Mutations of a helical minibinder against a bacterial PadR family transcriptional regulator

This site on a bacterial PadR family transcriptional regulator mixes hydrophobic side chains with acidic and basic ones, spread over helices, strands and loops. A binder must cover the nonpolar surface without burying polar groups unpartnered. All structures and outcomes here are computed, with binding judged from predicted interfaces rather than measured.

Target sequence: MSLKHAVLGFLSIAPMTGYDLRKHMEESVAHFWPADQAQIYRTLGHLAADDLVSVRTIPQEGKPDRREHSITASGLAELDSWLSAPVEYVPSREVFLVRLFFVGRLGTDRVRAVLQERAEEARELAAVLEQTRDGATQAVAHPDLEVRLRLATLANGLVHARAELEWAEDLLAQLTD

Starting binder, 79 residues: MSRRERRRERRERIRSEVFEAFLFGSDPPELIERVRAAIAELRRDLAESDEIGLSAADREDIRSLIAFLEIILAKAERQ

Predicted complex (target, then binder):
Amino acid sequence: MSLKHAVLGFLSIAPMTGYDLRKHMEESVAHFWPADQAQIYRTLGHLAADDLVSVRTIPQEGKPDRREHSITASGLAELDSWLSAPVEYVPSREVFLVRLFFVGRLGTDRVRAVLQERAEEARELAAVLEQTRDGATQAVAHPDLEVRLRLATLANGLVHARAELEWAEDLLAQLTD
Amino acid sequence: MSRRERRRERRERIRSEVFEAFLFGSDPPELIERVRAAIAELRRDLAESDEIGLSAADREDIRSLIAFLEIILAKAERQ
């Protein structure tokens, strides 16, 4: 899975500027696929060079021109090919867990700080995902398949954030004793 | 804040809110009606562009937003 295919996925819905694309990705997929503005613009450049997207310049008065990107037929074929391919399992790398594995050498005050920071991050993520889910659950009883799958990615993130919070708080309680 | 600035902020809000509602299926009949109303309002803004003080860039932005909303409307109606 790559940023290339996430970008093609959004452009398959509607043409977008890189600015709008970054905003839409931040509001929907950032909890499992974060990307900054520089990464998105580099990816759009590669996609344009490969003819997977086309670019239309939108003039702006007193500002640099904006570039609107549209998926091409080749871009849509590339997206569909990737979606049709077998899923490849790649183990996650967990920087936080490596830090936790070794941080005990710095003493319990540092260990508590690390876990408290993680718990706070998990709590904040859960709250954000809950807000997005609650806004979405006003839909009719039987949303179409694409909507159901997008909601499932929110649910997955929420399950993981809540589990992380519970785990961190339990470990903190053991250390505080 | 000027009328031109308020209208630009409204356009940015409409784009973001409509796209999110479409992605997550938030009340499709209400979304369709909201998108239709937004397109009608934006077309009126183009027809009244001199009275509102819209620049050439504002008019291009409005046309782009109308095109975006028409794509979303077509997709939402198929759902």
């Amino acid at each position: 899975m790559s940023l290339k295919h996430a970008v093609l996925g959004f452009l398959s819905i509607a043409p977008m500027t890189g600015y709008d694309l970054r905003k839409h990705m931040e509001e929907s997929v950032a909890h499992f696929w974060p990307a900054d503005q520089a990464q998105i613009y580099r990816t759009l450049g590669h996609l344009a060079a490969d003819d997977l997207v086309s670019v239309r310049t939108i003039p702006q008065e007193g500002k640099p021109d904006r570039r609107e990107h549209s998926i091409t037929a080749s871009g849509l074929a590339e997206l569909d090919s990737w979606l049709s391919a077998p899923v490849e399992y790649v183990p996650s790398r967990e920087v936080f867990l490596v830090r936790l594995f070794f941080v005990g050498r710095l003493g319990t005050d540092r260990v508590r700080a690390v876990l408290q920071e993680r718990a706070e991050e998990a709590r904040e993520l859960a709250a954000v995902l809950e807000q997005t889910r609650d806004g979405a659950t006003q839909a009719v009883a039987h949303p179409d398949l694409e909507v159901r799958l997008r909601l499932a990615t929110l649910a997955n993130g929420l399950v993981h954030a809540r589990a992380e919070l519970e785990w961190a708080e339990d470990l903190l309680a053991q250390l505080t004793d | 804040m000027s009328r031109r600035e308020r209208r630009r902020e409204r356009r940015e809000r409409i784009r973001s809110e409509v796209f999110e509602a479409f992605l997550f299926g938030s009340d499709p009949p209400e979304l369709i009606e909201r998108v239709r109303a937004a397109i009608a309002e934006l077309r009126r803004d183009l027809a009244e562009s001199d009275e509102i003080g819209l620049s050439a860039a504002d008019r291009e932005d409005i046309r782009s937003l109308i095109a975006f909303l028409e794509i979303i409307l077509a997709k939402a109606e198929r759902q």

Each trial mutates the baseline, the best design so far, and is compared with it.

Trial 1 makes Phe19→Leu in binder helix 1, where the ring packs against target Phe10, Ile13, Met16 and His24. The variant scores far below the baseline. No reliable pose emerges; leucine is probably too small, or the wrong shape, to fill this pocket.

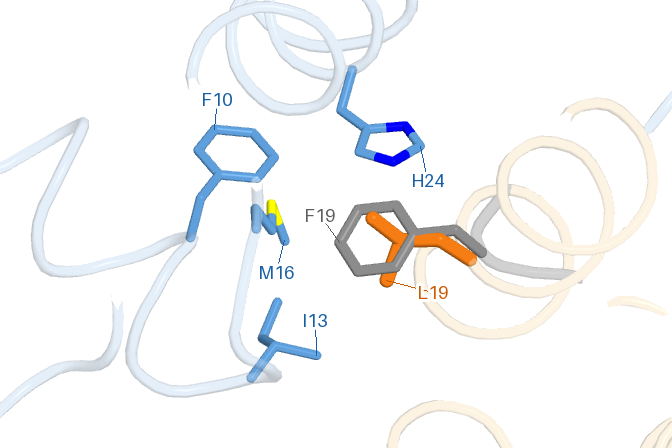
Phe19→Leu beside Phe10, Ile13, Met16 and His24, with the old side chain gray, the new one orange and target residues blue. Each close-up shows one of several predicted models, with close polar atoms joined by dashes; only those that persist from model to model count as bonds in the text.

Trial 2 makes Pro28→Asn in helix 2, at a residue that only grazes target Val140. By the model, it is much less likely to bind. Its placement is uncertain, and so slight a contact does not explain the loss; proline's rigidity may help shape the binder.

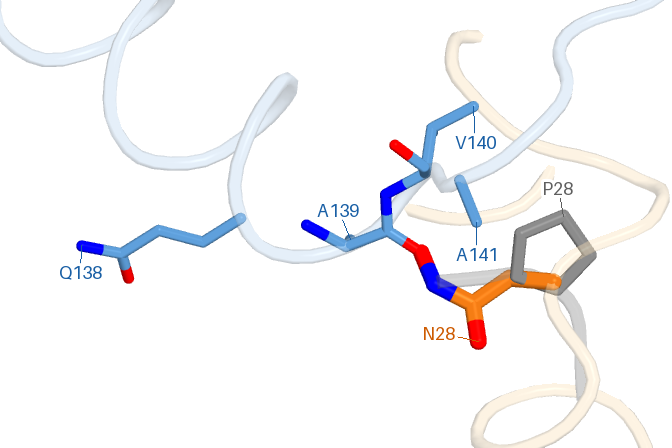
Pro28→Asn near target Gln138, Ala139, Val140 and Ala141.

Trial 3 makes Ile71→Ala in helix 3, shortening a side chain that rests on target Ala14 and Pro15. This ranks better and becomes the baseline. Ala71 keeps only Ala14, while binder Glu60 gains target Pro59 and binder Lys75 hydrogen-bonds to the backbone of target Ser12. Less bulk may let the helix settle more favorably.

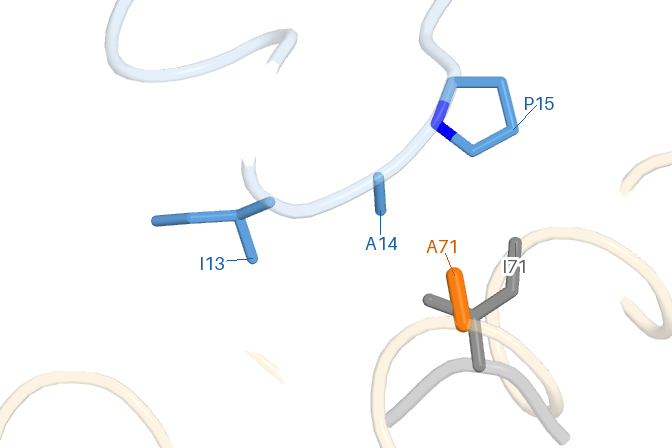
Ile71→Ala beside target Ile13, Ala14 and Pro15.

Trial 4 makes Phe24→Tyr in helix 1, where the ring lies against target Ser28, Thr132, Arg150, Leu151 and Leu154. It scores above the baseline and is kept. Tyrosine retains all but Ser28 and shows no new hydrogen bond. Binder Arg15 gains packing on target His24, and binder Glu20 no longer sits close to target Glu27, so relief of repulsion may contribute.

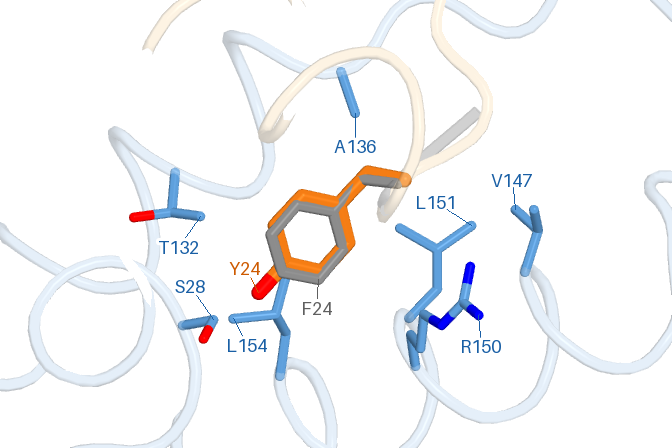
Phe24→Tyr among target Ser28, Thr132, Arg150, Leu151 and Leu154.

Trial 5 makes Phe68→Tyr in helix 3, at a ring touching target Ala14. The design ranks far worse. Tyr68 keeps Ala14 and hydrogen-bonds to target His24, but binder Arg15 loses its packing on target Asp20 and His24, and binder Glu12 approaches the like charge of Asp20. The hydroxyl seems to disturb more than it adds.

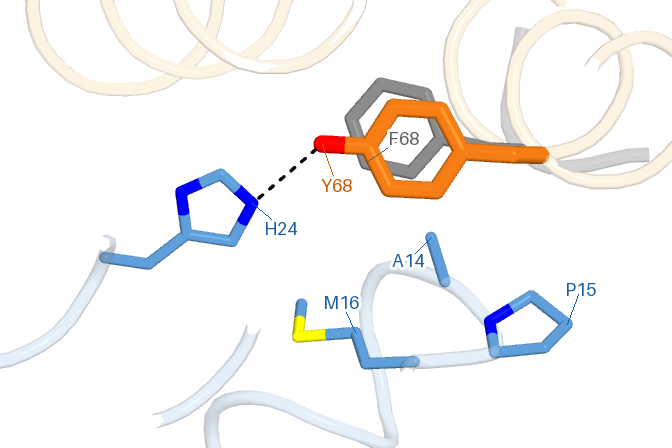
Phe68→Tyr beside target Ala14, Pro15, Met16 and His24.

Trial 6 combines Phe22→Asp, Leu23→Ser and Glu60→Ile. In helix 1, Phe22 covers target Ile13, while Leu23 packs on target Arg150 and hydrogen-bonds to it through the backbone; Glu60 pairs with target Arg56 and touches Pro59. The combination falls far below the baseline, without a dependable pose. Lost hydrophobic packing is a plausible cause, but no single mutation can be blamed.

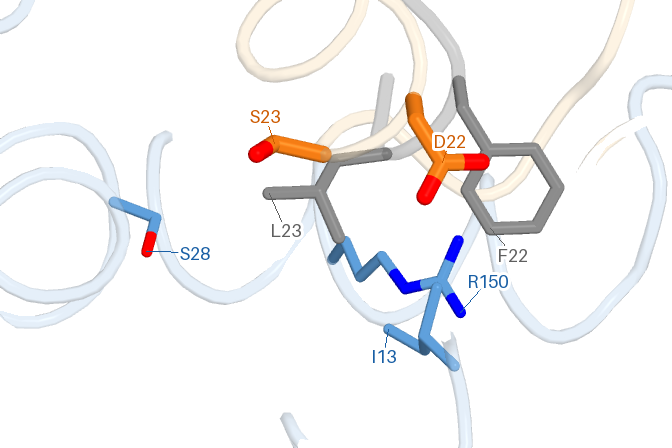
Leu23→Ser and Phe22→Asp, overlaid on the earlier pose, near target Ile13, Ser28 and Arg150.

Trial 7 makes Lys75→Val in helix 3, replacing a residue that bonds to the target Ser12 backbone and lies along Ile13. The model finds binding much less likely and cannot place the binder with confidence. Valine lacks lysine's reach and amino group, and its branching suits helices poorly; any of these could matter.

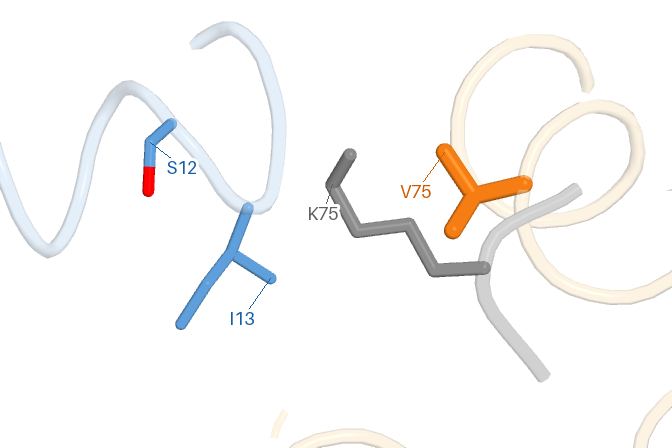
Lys75→Val beside target Ser12 and Ile13.

Trial 8 makes Phe68→Trp, again at the ring on target Ala14. It ranks far worse, with no trustworthy pose. Taken with tyrosine, this suggests little room for a larger or more polar ring.

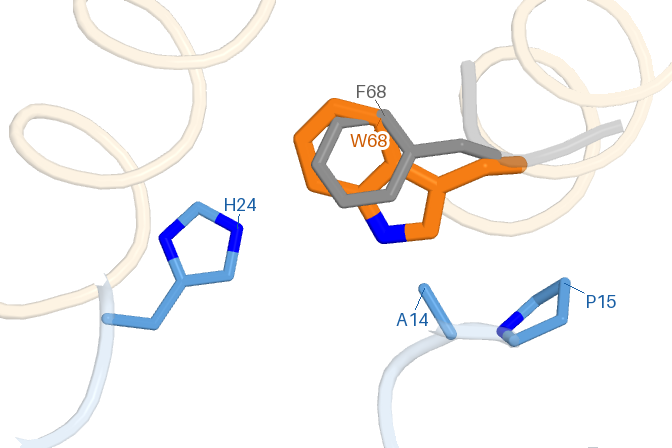
Phe68→Trp, overlaid on the earlier pose, near target Ala14, Pro15 and His24.

Trial 9 combines Phe19→Tyr in the target Phe10 pocket with Asp61→Glu and Ser64→Glu in helix 3. Asp61 forms a salt bridge with target Arg66, and Ser64 hydrogen-bonds to target Glu68. The variant scores far below the baseline, and its pose is unresolved. Glu64 could repel Glu68, and the pocket may resist a hydroxyl, but these effects are not separated here.

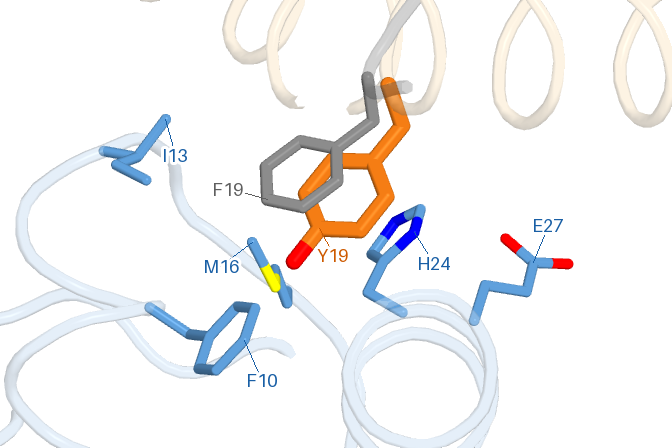
Phe19→Tyr, overlaid on the earlier pose, among target Phe10, Ile13, Met16, His24 and Glu27.

Trial 10 makes Ser64→Phe, at the hydrogen-bond partner of target Glu68. It ranks worse. The ring packs on target Pro15, Met16 and Glu68, but the hydrogen bond disappears, as does a salt bridge from binder Arg4 to target Glu61, and binder Glu60 shifts from target Pro59 to Ile58. Added packing apparently fails to repay the polar losses.

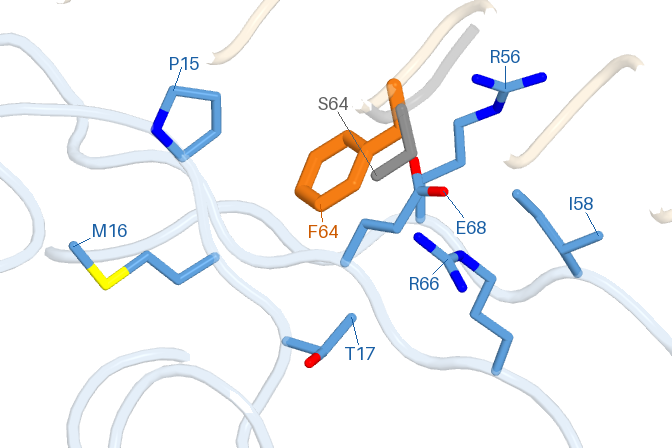
Phe64 replacing Ser64 near target Pro15, Met16, Arg56 and Glu68.

Trial 11 pairs Phe22→Tyr with Phe68→Thr, changing the rings on target Ile13 and Ala14, respectively. By the model, the pair is far less likely to bind. No convincing pose results. Threonine may leave a gap over Ala14, though either mutation could be responsible.

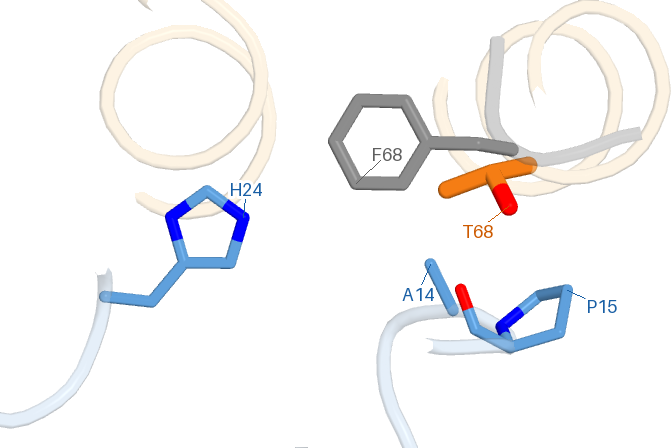
Phe68→Thr, overlaid on the earlier pose, near target Ala14, Pro15 and His24.

Trial 12 pairs Ser16→Arg with Glu20→Leu in helix 1. Ser16 hydrogen-bonds to target Glu27, and Glu20 just brushes target Thr132. The design scores above the baseline, and both mutations carry forward. Arg16 forms a salt bridge with Glu27, although it nears positive target Lys23, and Leu20 packs on Glu27. Trading negative for positive charge plausibly suits this acidic residue, but the credit cannot be divided.

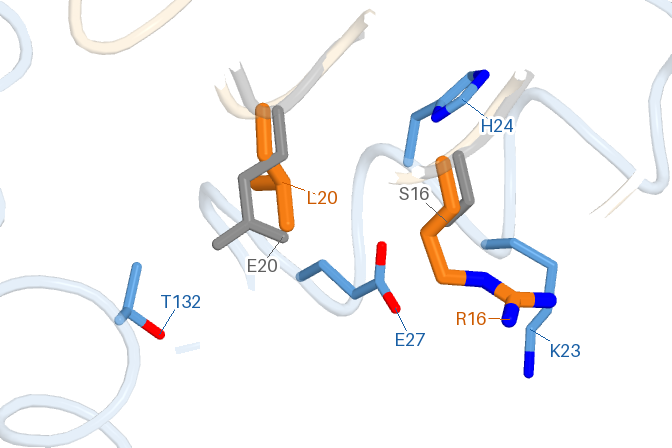
Ser16→Arg and Glu20→Leu near target Lys23, His24, Glu27 and Thr132.

Trial 13 makes Phe22→Tyr alone, over target Ile13. It ranks about level, and the baseline stays. Tyr22 keeps Ile13, binder Tyr24 bonds to the target Ser28 backbone, and binder Leu20 leaves target Glu27. This tolerance points to Thr68 as the problem in trial 11, although the baseline has since changed.

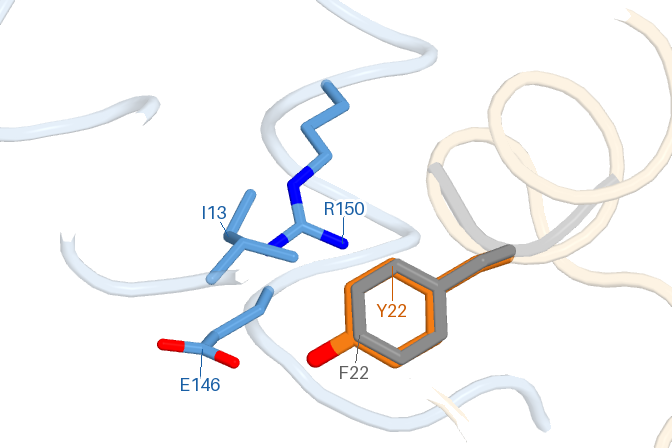
Phe22→Tyr beside target Ile13, Glu146 and Arg150.

Trial 14 makes Phe19→Tyr alone, against target Phe10, Ile13, Met16 and His24. It scores far below the baseline. Tyrosine keeps these contacts and adds a hydrogen bond to the Phe10 backbone, so the contacts do not explain the drop. Burying the hydroxyl may cost more than that bond returns.

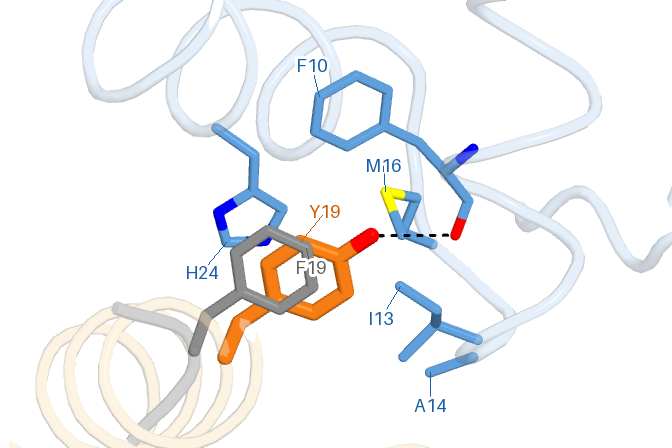
Phe19→Tyr among target Phe10, Ile13, Ala14, Met16 and His24.

Trial 15 combines Phe19→Met in the same pocket with Leu23→Gly at the contact with target Arg150. The variant ranks far worse and has no credible pose. Methionine lacks the flat ring, while glycine removes packing and tends to loosen helices; either might account for this.

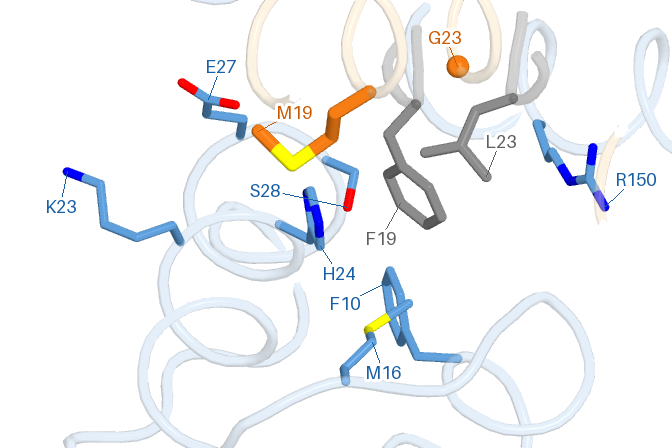
Phe19→Met and Leu23→Gly, overlaid on the earlier pose, near target Phe10, Met16, His24 and Arg150.

Trial 16 combines Arg16→Ser with Glu60→Ala and Ala67→Arg in helix 3. Arg16 pairs with target Glu27 near Lys23, Glu60 pairs with target Arg56 and touches Pro59, and Ala67 scarcely reaches target Pro15. By the model, this design is more likely to bind, and it becomes the baseline. Ser16 restores its hydrogen bond to Glu27, and Ala60 keeps only Pro59. Arg67 forms a salt bridge with target Glu68 and packs on Arg56 despite their like charges, while binder Ala57 gains target Gln60. The new bridge and relief near Lys23 may both help; neither is isolated.

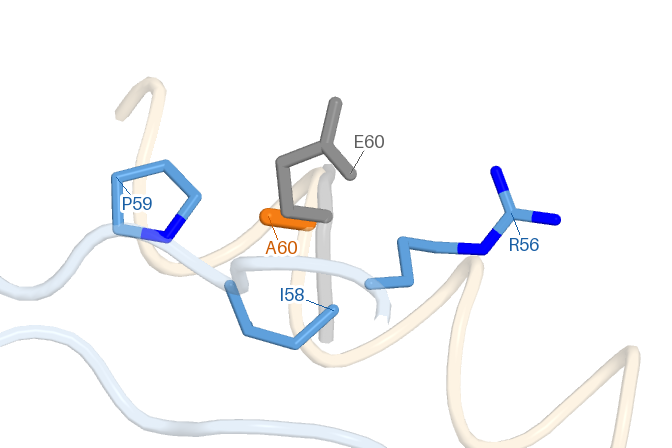
Glu60→Ala beside target Arg56, Ile58 and Pro59.

The design from trial 16 is the best overall and ranks far better than the start, with a confidently predicted interface. It carries Glu20→Leu, Phe24→Tyr, Glu60→Ala, Ala67→Arg and Ile71→Ala.

Final binder: MSRRERRRERRERIRSEVFLAFLYGSDPPELIERVRAAIAELRRDLAESDEIGLSAADRADIRSLIRFLEAILAKAERQ

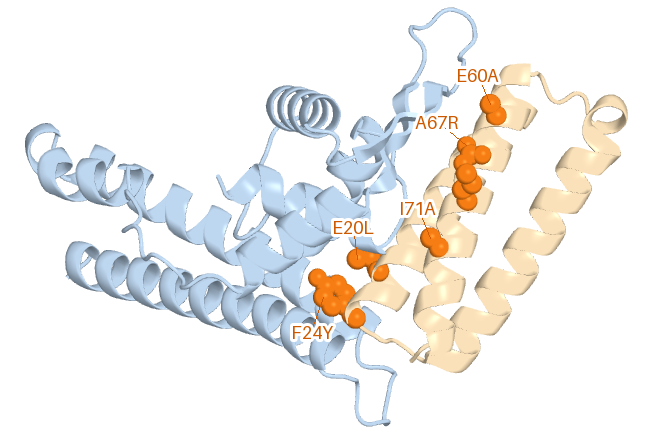
The final complex, with target pale blue, binder pale orange and side chains differing from the start as orange spheres.

The predictions favor a binder built on well-fitted rings: Phe19 in the pocket of target Phe10, Ile13, Met16 and His24, Phe68 over target Ala14, and Tyr24 against target Arg150, Leu151 and Leu154. Binder position 22 accepts phenylalanine or tyrosine, and position 71 prefers alanine to isoleucine. Around them, the modelled interface favors keeping binder Pro28, Lys75 for the target Ser12 backbone and Ser64 for target Glu68. With less certainty, because they change only in combinations, it favors binder Leu23 on target Arg150, Ser16 and Leu20 by target Glu27, Ala60 on target Pro59, Asp61 by target Arg66 and Arg67 by target Glu68. The predictions argue against leucine or tyrosine at binder position 19, tyrosine or tryptophan at 68, and a bulky ring at 64, even where the replacement adds a hydrogen bond or more packing.